The target is a type II toxin-antitoxin system YafQ family toxin.

Target sequence: MPAYTLILTKRFRKDIRKLQRSHYYDLRTLQEAIDTLAQGRQLSVQYRDHPLRGNLVGRRECHLAPDWLLVYRKCERTLVLILLRTGSHADVFSE

Starting minibinder sequence: MSKYERIAEKMLKRMKELGYDPSRVKIYSYRELSEEQKEIVKELEEEGEEVDVVKEFEIDENGEPILPIYVNEEEEEEQ

Predicted complex (target, then binder):
Amino acid sequence: MPAYTLILTKRFRKDIRKLQRSHYYDLRTLQEAIDTLAQGRQLSVQYRDHPLRGNLVGRRECHLAPDWLLVYRKCERTLVLILLRTGSHADVFSE
Amino acid sequence: MSKYERIAEKMLKRMKELGYDPSRVKIYSYRELSEEQKEIVKELEEEGEEVDVVKEFEIDENGEPILPIYVNEEEEEEQ
Repeated sequence: MPAYTLILTKRFRKDIRKLQRSHYYDLRTLQEAIDTLAQGRQLSVQYRDHPLRGNLVGRRECHLAPDWLLVYRKCERTLVLILLRTGSHADVFSE
Repeated sequence: MSKYERIAEKMLKRMKELGYDPSRVKIYSYRELSEEQKEIVKELEEEGEEVDVVKEFEIDENGEPILPIYVNEEEEEEQ
């Protein structure tokens, strides 16, 4: 399977640092989800991966754990996986 | 020289001032992108995003993420 190139936004990096400082989140769970997507595989049904509506068609959301979201875009033609947001529902959707 | 290359040079200089090893900076990953992938980066920049390009999401043996320090924030955004 071709590997996707990862693009991390500045906001995603800030989200990660917030999760890191809390020590409540096992980032290996996030790493596993990202690796699955980067290999072009589907996430298992427990992640409830689904498209989001908004100003950018193609955004998707999955649930890494209760109240832990990953928001991303996957560009299959160019093999790019854009990581947009991660964190609690409140943090991700509060701006 | 492209705008992105000028930005990358400035980021490298800033990281040296902060004492980081420039050989560990993700800036050089941009040079490995295809032209189509570079267009995606340009689109994100036009939306006001700053991005890092990496081959994988890495976590060290302590469970801490291995992320570059983004240093051009002094020019465009505040930390």

Nothing here was measured in a lab: the structures and the effect of every mutation are computed predictions.

Suppose someone swaps in E50P/I59T. The binder's loop residue E50 rests against target K10 and shares a backbone hydrogen bond with it, while its strand residue I59 lies against target L27, R28 and Q31. Would that be an upgrade for binding?

No, a large predicted downgrade, with no reliable placement of the binder. Proline may distort the backbone pairing, and threonine offers less nonpolar surface than isoleucine, but either mutation could be responsible.

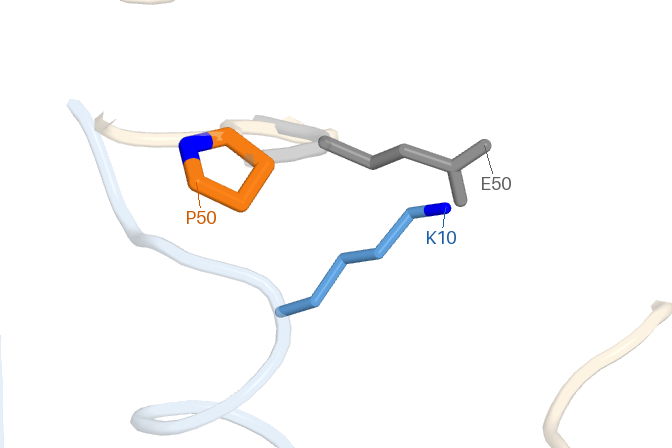
E50P beside target K10, with the old side chain in gray, the new one in orange and the target's residues in blue. Throughout, dashed lines are the polar contacts of just the one model drawn; the text goes by what most predictions agree on, which may be fewer bonds.

Binder K55, in a loop, only grazes target Y4 and L6. Is the K55F variant a stronger or weaker binder than the working design?

Much weaker, by prediction, and its position on the target is uncertain. Lysine's slight contacts do not explain so large a drop.

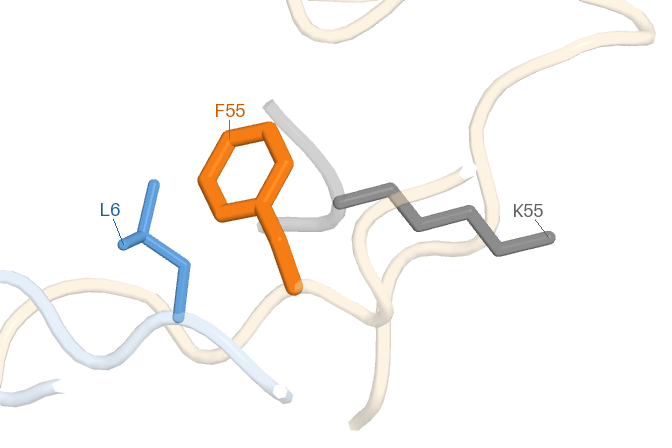
K55F with target L6.

In the binder's second strand, V54 pairs its backbone with target L6 and also packs against it. Binder E77, in the tail, has no lasting contact. Is binding better after V54D/E77A, or not?

Not better: it is predicted to be far worse, with no dependable bound arrangement. V54D is the likelier cause, since it puts a charged, poor strand former beside a leucine, though it is not tested alone.

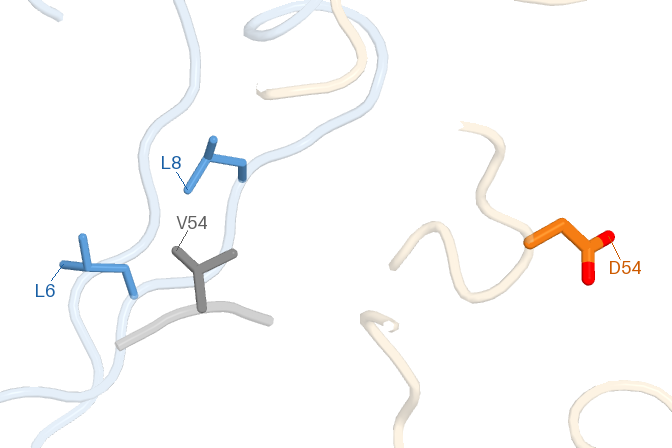
V54D laid onto the earlier design's pose, with target L6 and L8.

Binder K26, in the first strand, makes no regular contact, whereas I59 touches target L27, R28 and Q31. True or false: K26M/I59H would favor binding.

False; it is expected to disfavor binding strongly, and no clear docking emerges. Both variants with a more polar residue at 59 fare badly, suggesting a need for nonpolar packing, although each carries a second mutation.

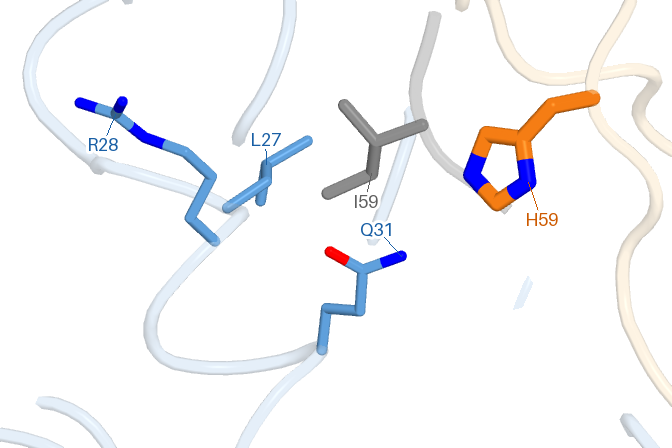
I59H superimposed on the earlier design's pose, with target L27, R28 and Q31.

Suppose V51M replaces the binder's second-strand valine that sits against target I7 and T9. Would that be an upgrade?

No, a steep computed downgrade that leaves the binding mode unresolved. A short, branched valine probably supports the strand and fits this spot better than a long, flexible methionine.

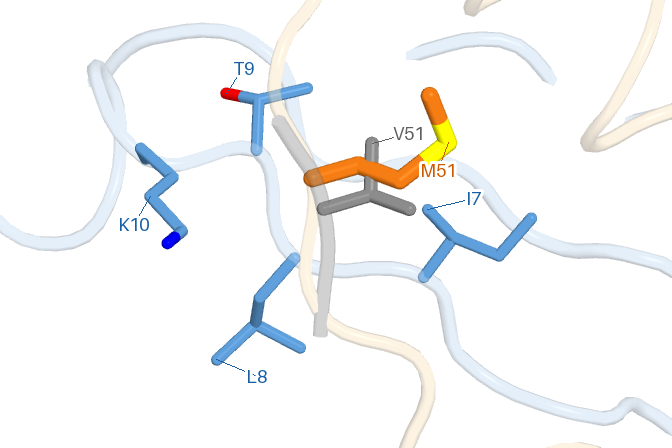
V51M among target I7, L8, T9 and K10.

The binder's loop residue L33 just brushes target T5. Is the L33R variant stronger or weaker than the working design?

Weaker in predicted binding, and it cannot be placed with confidence. Leucine may help organize the binder's own loop, but its target contact explains little.

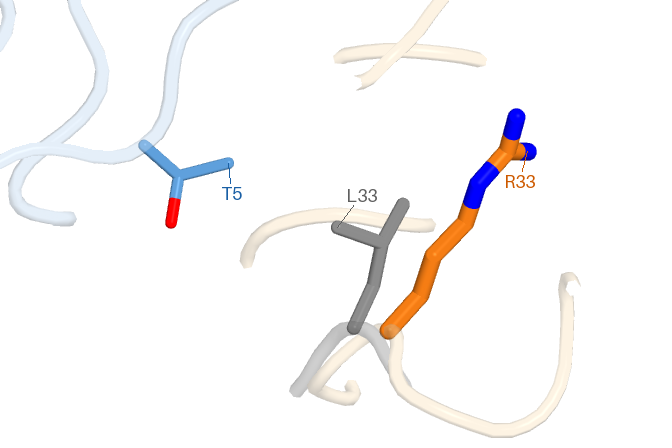
L33R near target T5.

Is binding better after L33I, which exchanges that same leucine at the fringe of target T5 for its isomer?

No, it is modelled as worse. Isoleucine keeps no consistent target contact, although binder Q37 gains a hydrogen bond to the backbone of target L79. Nonpolar character alone seems insufficient at 33, so leucine's shape may matter.

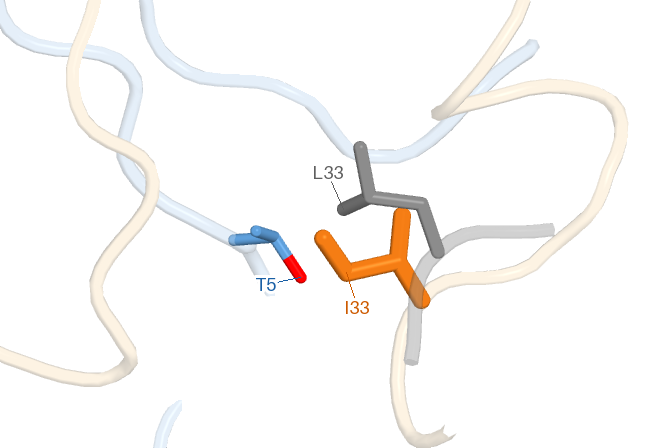
L33I near target T5.

Binder D52, in the second strand, pairs its backbone with target L8 and lies against target R13, forming a salt bridge. True or false: D52E would favor binding.

False; it is predicted to disfavor binding, and the complex is too uncertain to read contacts from. The charge is unchanged, so the extra length and flexibility are the likely problem.

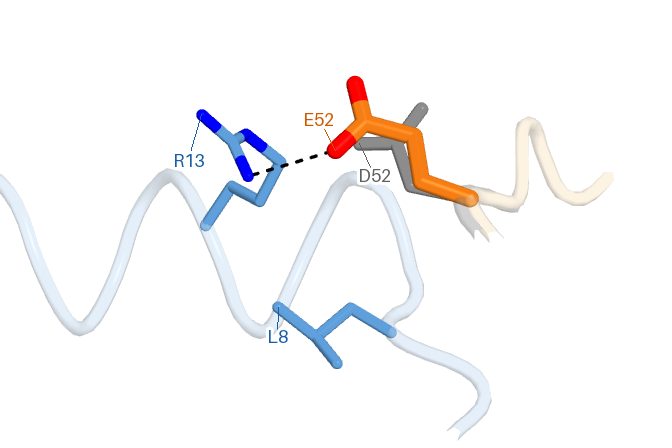
D52E with target L8 and R13.

Suppose someone introduces E56N, at a binder loop position that only skims target L6. Would that be an upgrade?

Yes, a predicted upgrade, and E56N enters the working design. Asparagine hardly touches L6 either, and the changes appear elsewhere. Binder Q37 gains a hydrogen bond to the backbone of target L79, and the backbone of binder E61 gains one to target R28. Binder L44 and E49 lose their packing with target I82 and T9, respectively, and the backbone of binder F57 loses its bond to target Q31. Asparagine may let the loop settle differently.

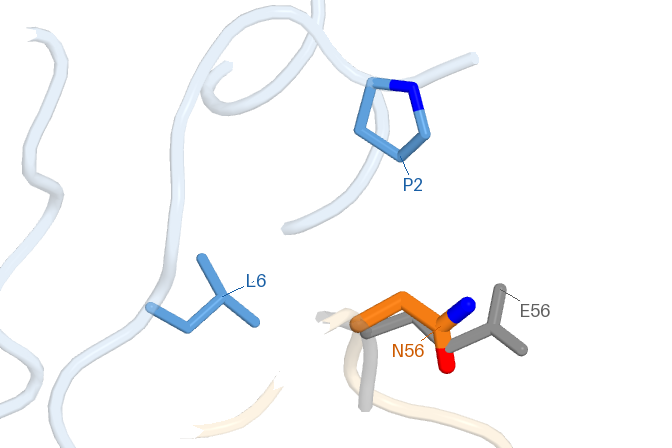
E56N with target P2 and L6.

From the binder's second helix, Q37 now hydrogen bonds to target T5 and the backbone of T78 and L79, and leans on V80. Is the Q37D variant stronger or weaker than the working design?

Far weaker, as computed, with no trustworthy bound position. Aspartate is shorter and lacks glutamine's hydrogen bond donor, so it probably cannot sustain this network.

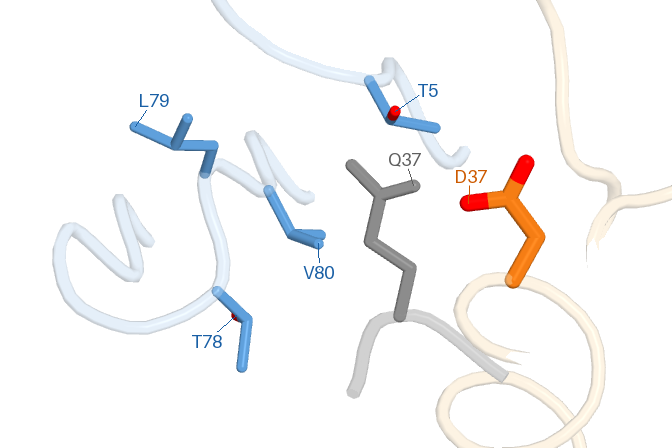
Q37D among target T5, T78, L79 and V80.

Binder Y20, in a loop, makes only glancing contact with target R13 and R17. Is binding better after Y20F, or not?

Not better; the prediction is far worse. Phenylalanine settles against target I16, while the backbone of binder E61 loses its hydrogen bond to target R28. The hydroxyl may help position the ring in this design, though these small changes hardly explain the size of the drop.

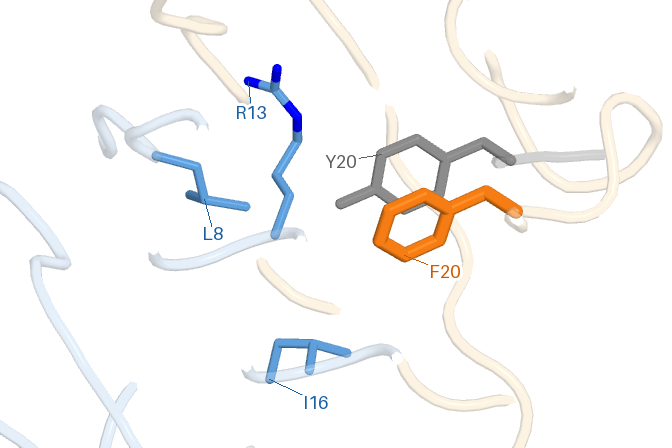
Y20F with target L8, R13 and I16.

Binder I40, in the second helix, nestles against target C75, T78 and V80, and binder I59 now touches target L27 and Q31. True or false: I40E/I59F would favor binding.

False; it is expected to disfavor it. Of those partners, glutamate keeps only V80 and phenylalanine only Q31. Binder L44 regains target I82, but binder E61 loses its bond to target R28, and binder E64 and P65 let go of target Q20. A charge probably suits the largely nonpolar patch poorly, and the ring may fit less well than isoleucine, but the effects cannot be separated.

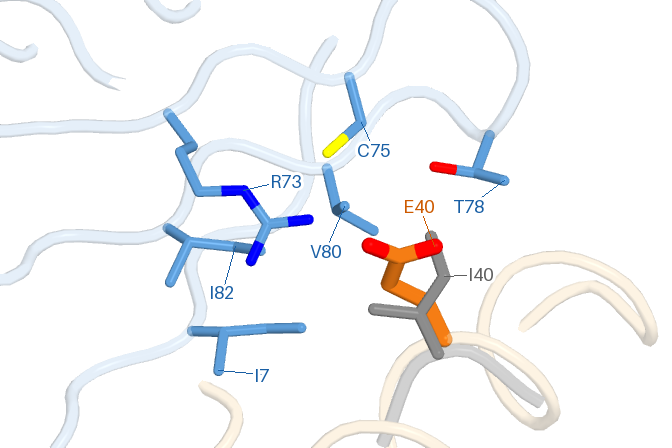
I40E among target I7, R73, C75, T78, V80 and I82.

Suppose the binder takes L33G/D52Q, changing the leucine that grazes target T5 and the aspartate that pairs with target L8 and forms a salt bridge with R13. Would that be an upgrade?

No, a large predicted downgrade, without a well-defined complex. Glycine may loosen the loop, and glutamine, like glutamate, may be too long and flexible at 52. Either could account for the result.

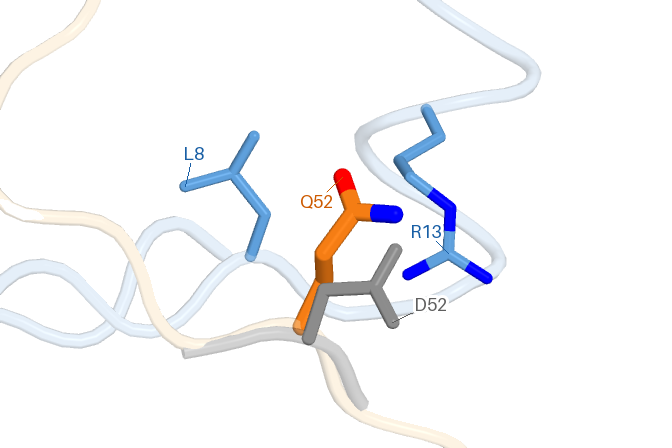
D52Q with target L8 and R13.

D52V/P65V changes that same aspartate beside target L8 and R13, along with a proline in the binder's fourth strand that rests on target Q20. Is this variant stronger or weaker than the working design?

Stronger, by prediction, and both mutations are carried forward with E56N. Binder V52 gives up the salt bridge but keeps the backbone bond to L8 and the packing against R13, while V65 still meets Q20. The backbone of binder E50 gains a hydrogen bond to target R13, and binder V51 loses its packing with target T9. Valine favors strands more than aspartate or proline does, so either mutation may steady the binder. The salt bridge at 52 appears dispensable.

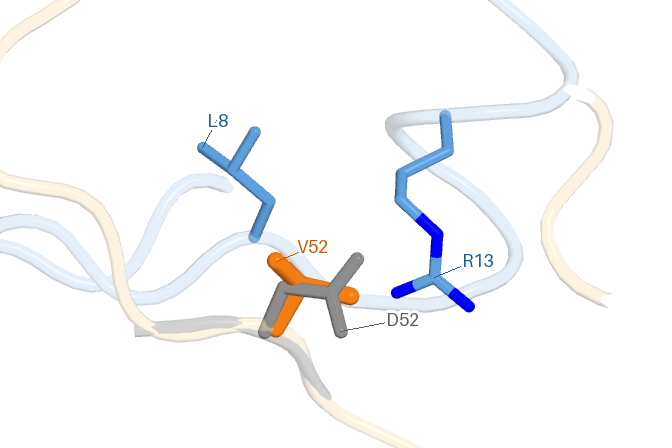
D52V with target L8 and R13.

In the binder's first helix, L18 lies against target R13, and its backbone hydrogen bonds to target R17. Is binding better after L18E, or not?

Better, yes, by a large computed margin, and L18E joins the working design. Glutamate forms a salt bridge with R13, plausibly supplying the charge partner that position 52 no longer offers. The backbone of binder G19 now bonds to target R17, and binder I59 regains target R28. The gain comes even though binder R14 approaches the like-charged target R13 and binder E64 loses its hydrogen bond to target Q20.

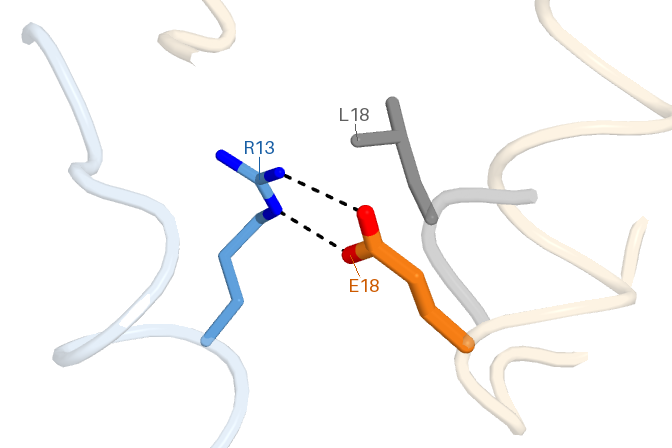
L18E beside target R13.

Binder V51 sits against target I7, while binder L67, in the fourth strand, scarcely reaches target L8. True or false: V51S/L67G would favor binding.

False; predicted binding falls sharply. Serine only brushes target I7, L8, T9 and R13, and glycine has no stable contact. Binder Y28, I40 and E64 pick up target T5, I7 and Q20, respectively, but the binder's E18 salt bridge and G19 hydrogen bond disappear. Stripping nonpolar bulk from both strands may weaken the interface and the fold together, with neither mutation singled out.

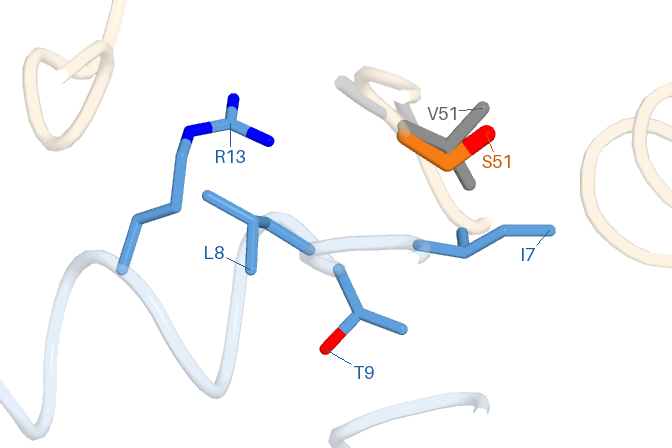
V51S among target I7, L8, T9 and R13.

Binder Y20 now hydrogen bonds to the backbone of target R13 and lies against R13, I16 and R17. Binder V52 pairs with target L8 and touches R13. Would swapping in Y20F/V52I be an upgrade?

No, more of a wash in predicted binding, so the working design stays as it is. Phenylalanine keeps R13 and R17 but loses the hydrogen bond and I16. Isoleucine retains valine's contacts and adds packing against L8, which binder V54 loses, and binder V51 regains target T9. Since Y20F alone is costly in the earlier design, either isoleucine compensates or the changed surroundings make the hydroxyl less important.

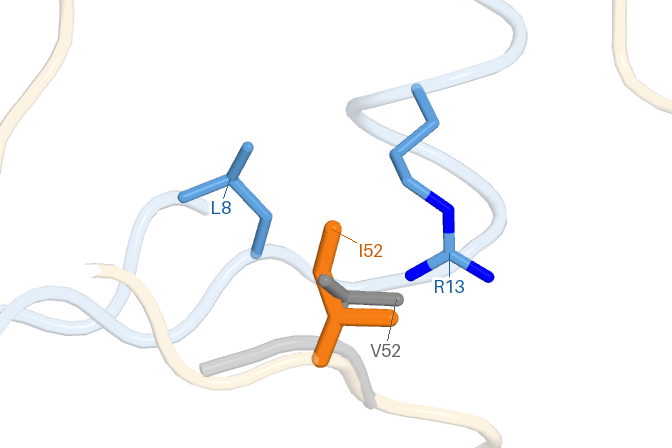
V52I with target L8 and R13.

Binder V52 and V54 pair their backbones with target L8 and L6, respectively. The former also touches target R13, and the latter both leucines. Is the V52D/V54F variant stronger or weaker than the working design?

Weaker, as modelled, and the binder shifts on the target. Aspartate forms a salt bridge with R13 and phenylalanine meets target I7, but both backbone bonds are gone. Binder Y20 loses its packing against target R13 and I16 while gaining a hydrogen bond to R13, and binder E47 finds a salt bridge with target R73. The lost strand pairing probably outweighs the new contacts, whichever mutation disrupts it.

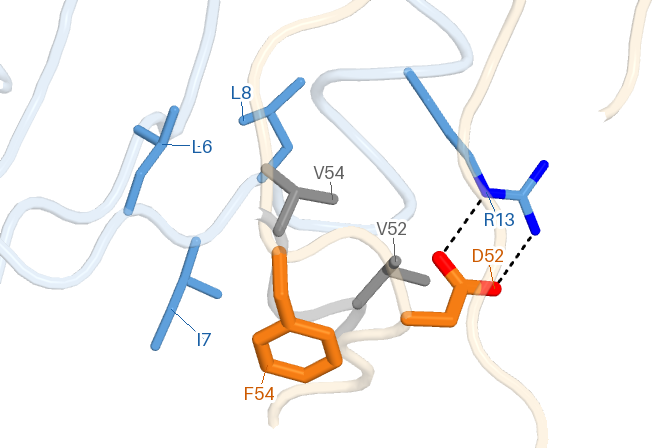
V52D/V54F with target L6, I7, L8 and R13.

Which design comes out best overall?

It is L18E/D52V/E56N/P65V, predicted to bind far better than the start, with a confidently modelled interface.

Final sequence: MSKYERIAEKMLKRMKEEGYDPSRVKIYSYRELSEEQKEIVKELEEEGEEVVVVKNFEIDENGEVILPIYVNEEEEEEQ

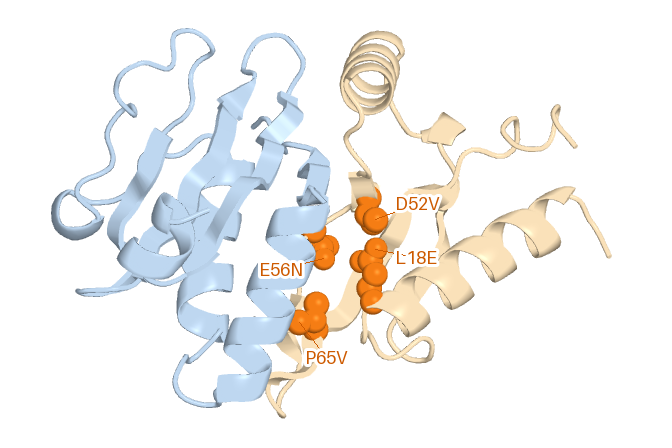
The whole final complex, with the target in pale blue, the binder in pale orange and the side chains that differ from the start as orange spheres.

What does this target want from a binder?

The predictions favor backbone pairing of binder positions 50, 52 and 54 with target K10, L8 and L6, supported by valines at 51, 52 and 54. Around that strand, they favor nonpolar side chains: binder I40 against target C75, T78 and V80, and binder I59 against target L27, R28 and Q31. Binder F57 adds packing against target I16, L30, Q31 and I34, though no variant tests it.

The favored polar partners are glutamine at binder 37, reaching the backbone of target T78 and L79, and glutamate at binder 18, facing target R13. On the binder, tyrosine is the safer choice at 20, leucine at 33 and asparagine at 56 are preferred despite little direct contact, and valine at 65 is supported only together with V52.

The predictions argue against long, flexible side chains at binder 51 or 52, aspartate at 37 and phenylalanine at 55. Less certainly, because the evidence comes from paired mutations, they discourage proline at 50, serine at 51, a charge at 40 or 54, an aromatic ring at 54, and polar or aromatic replacements at 59.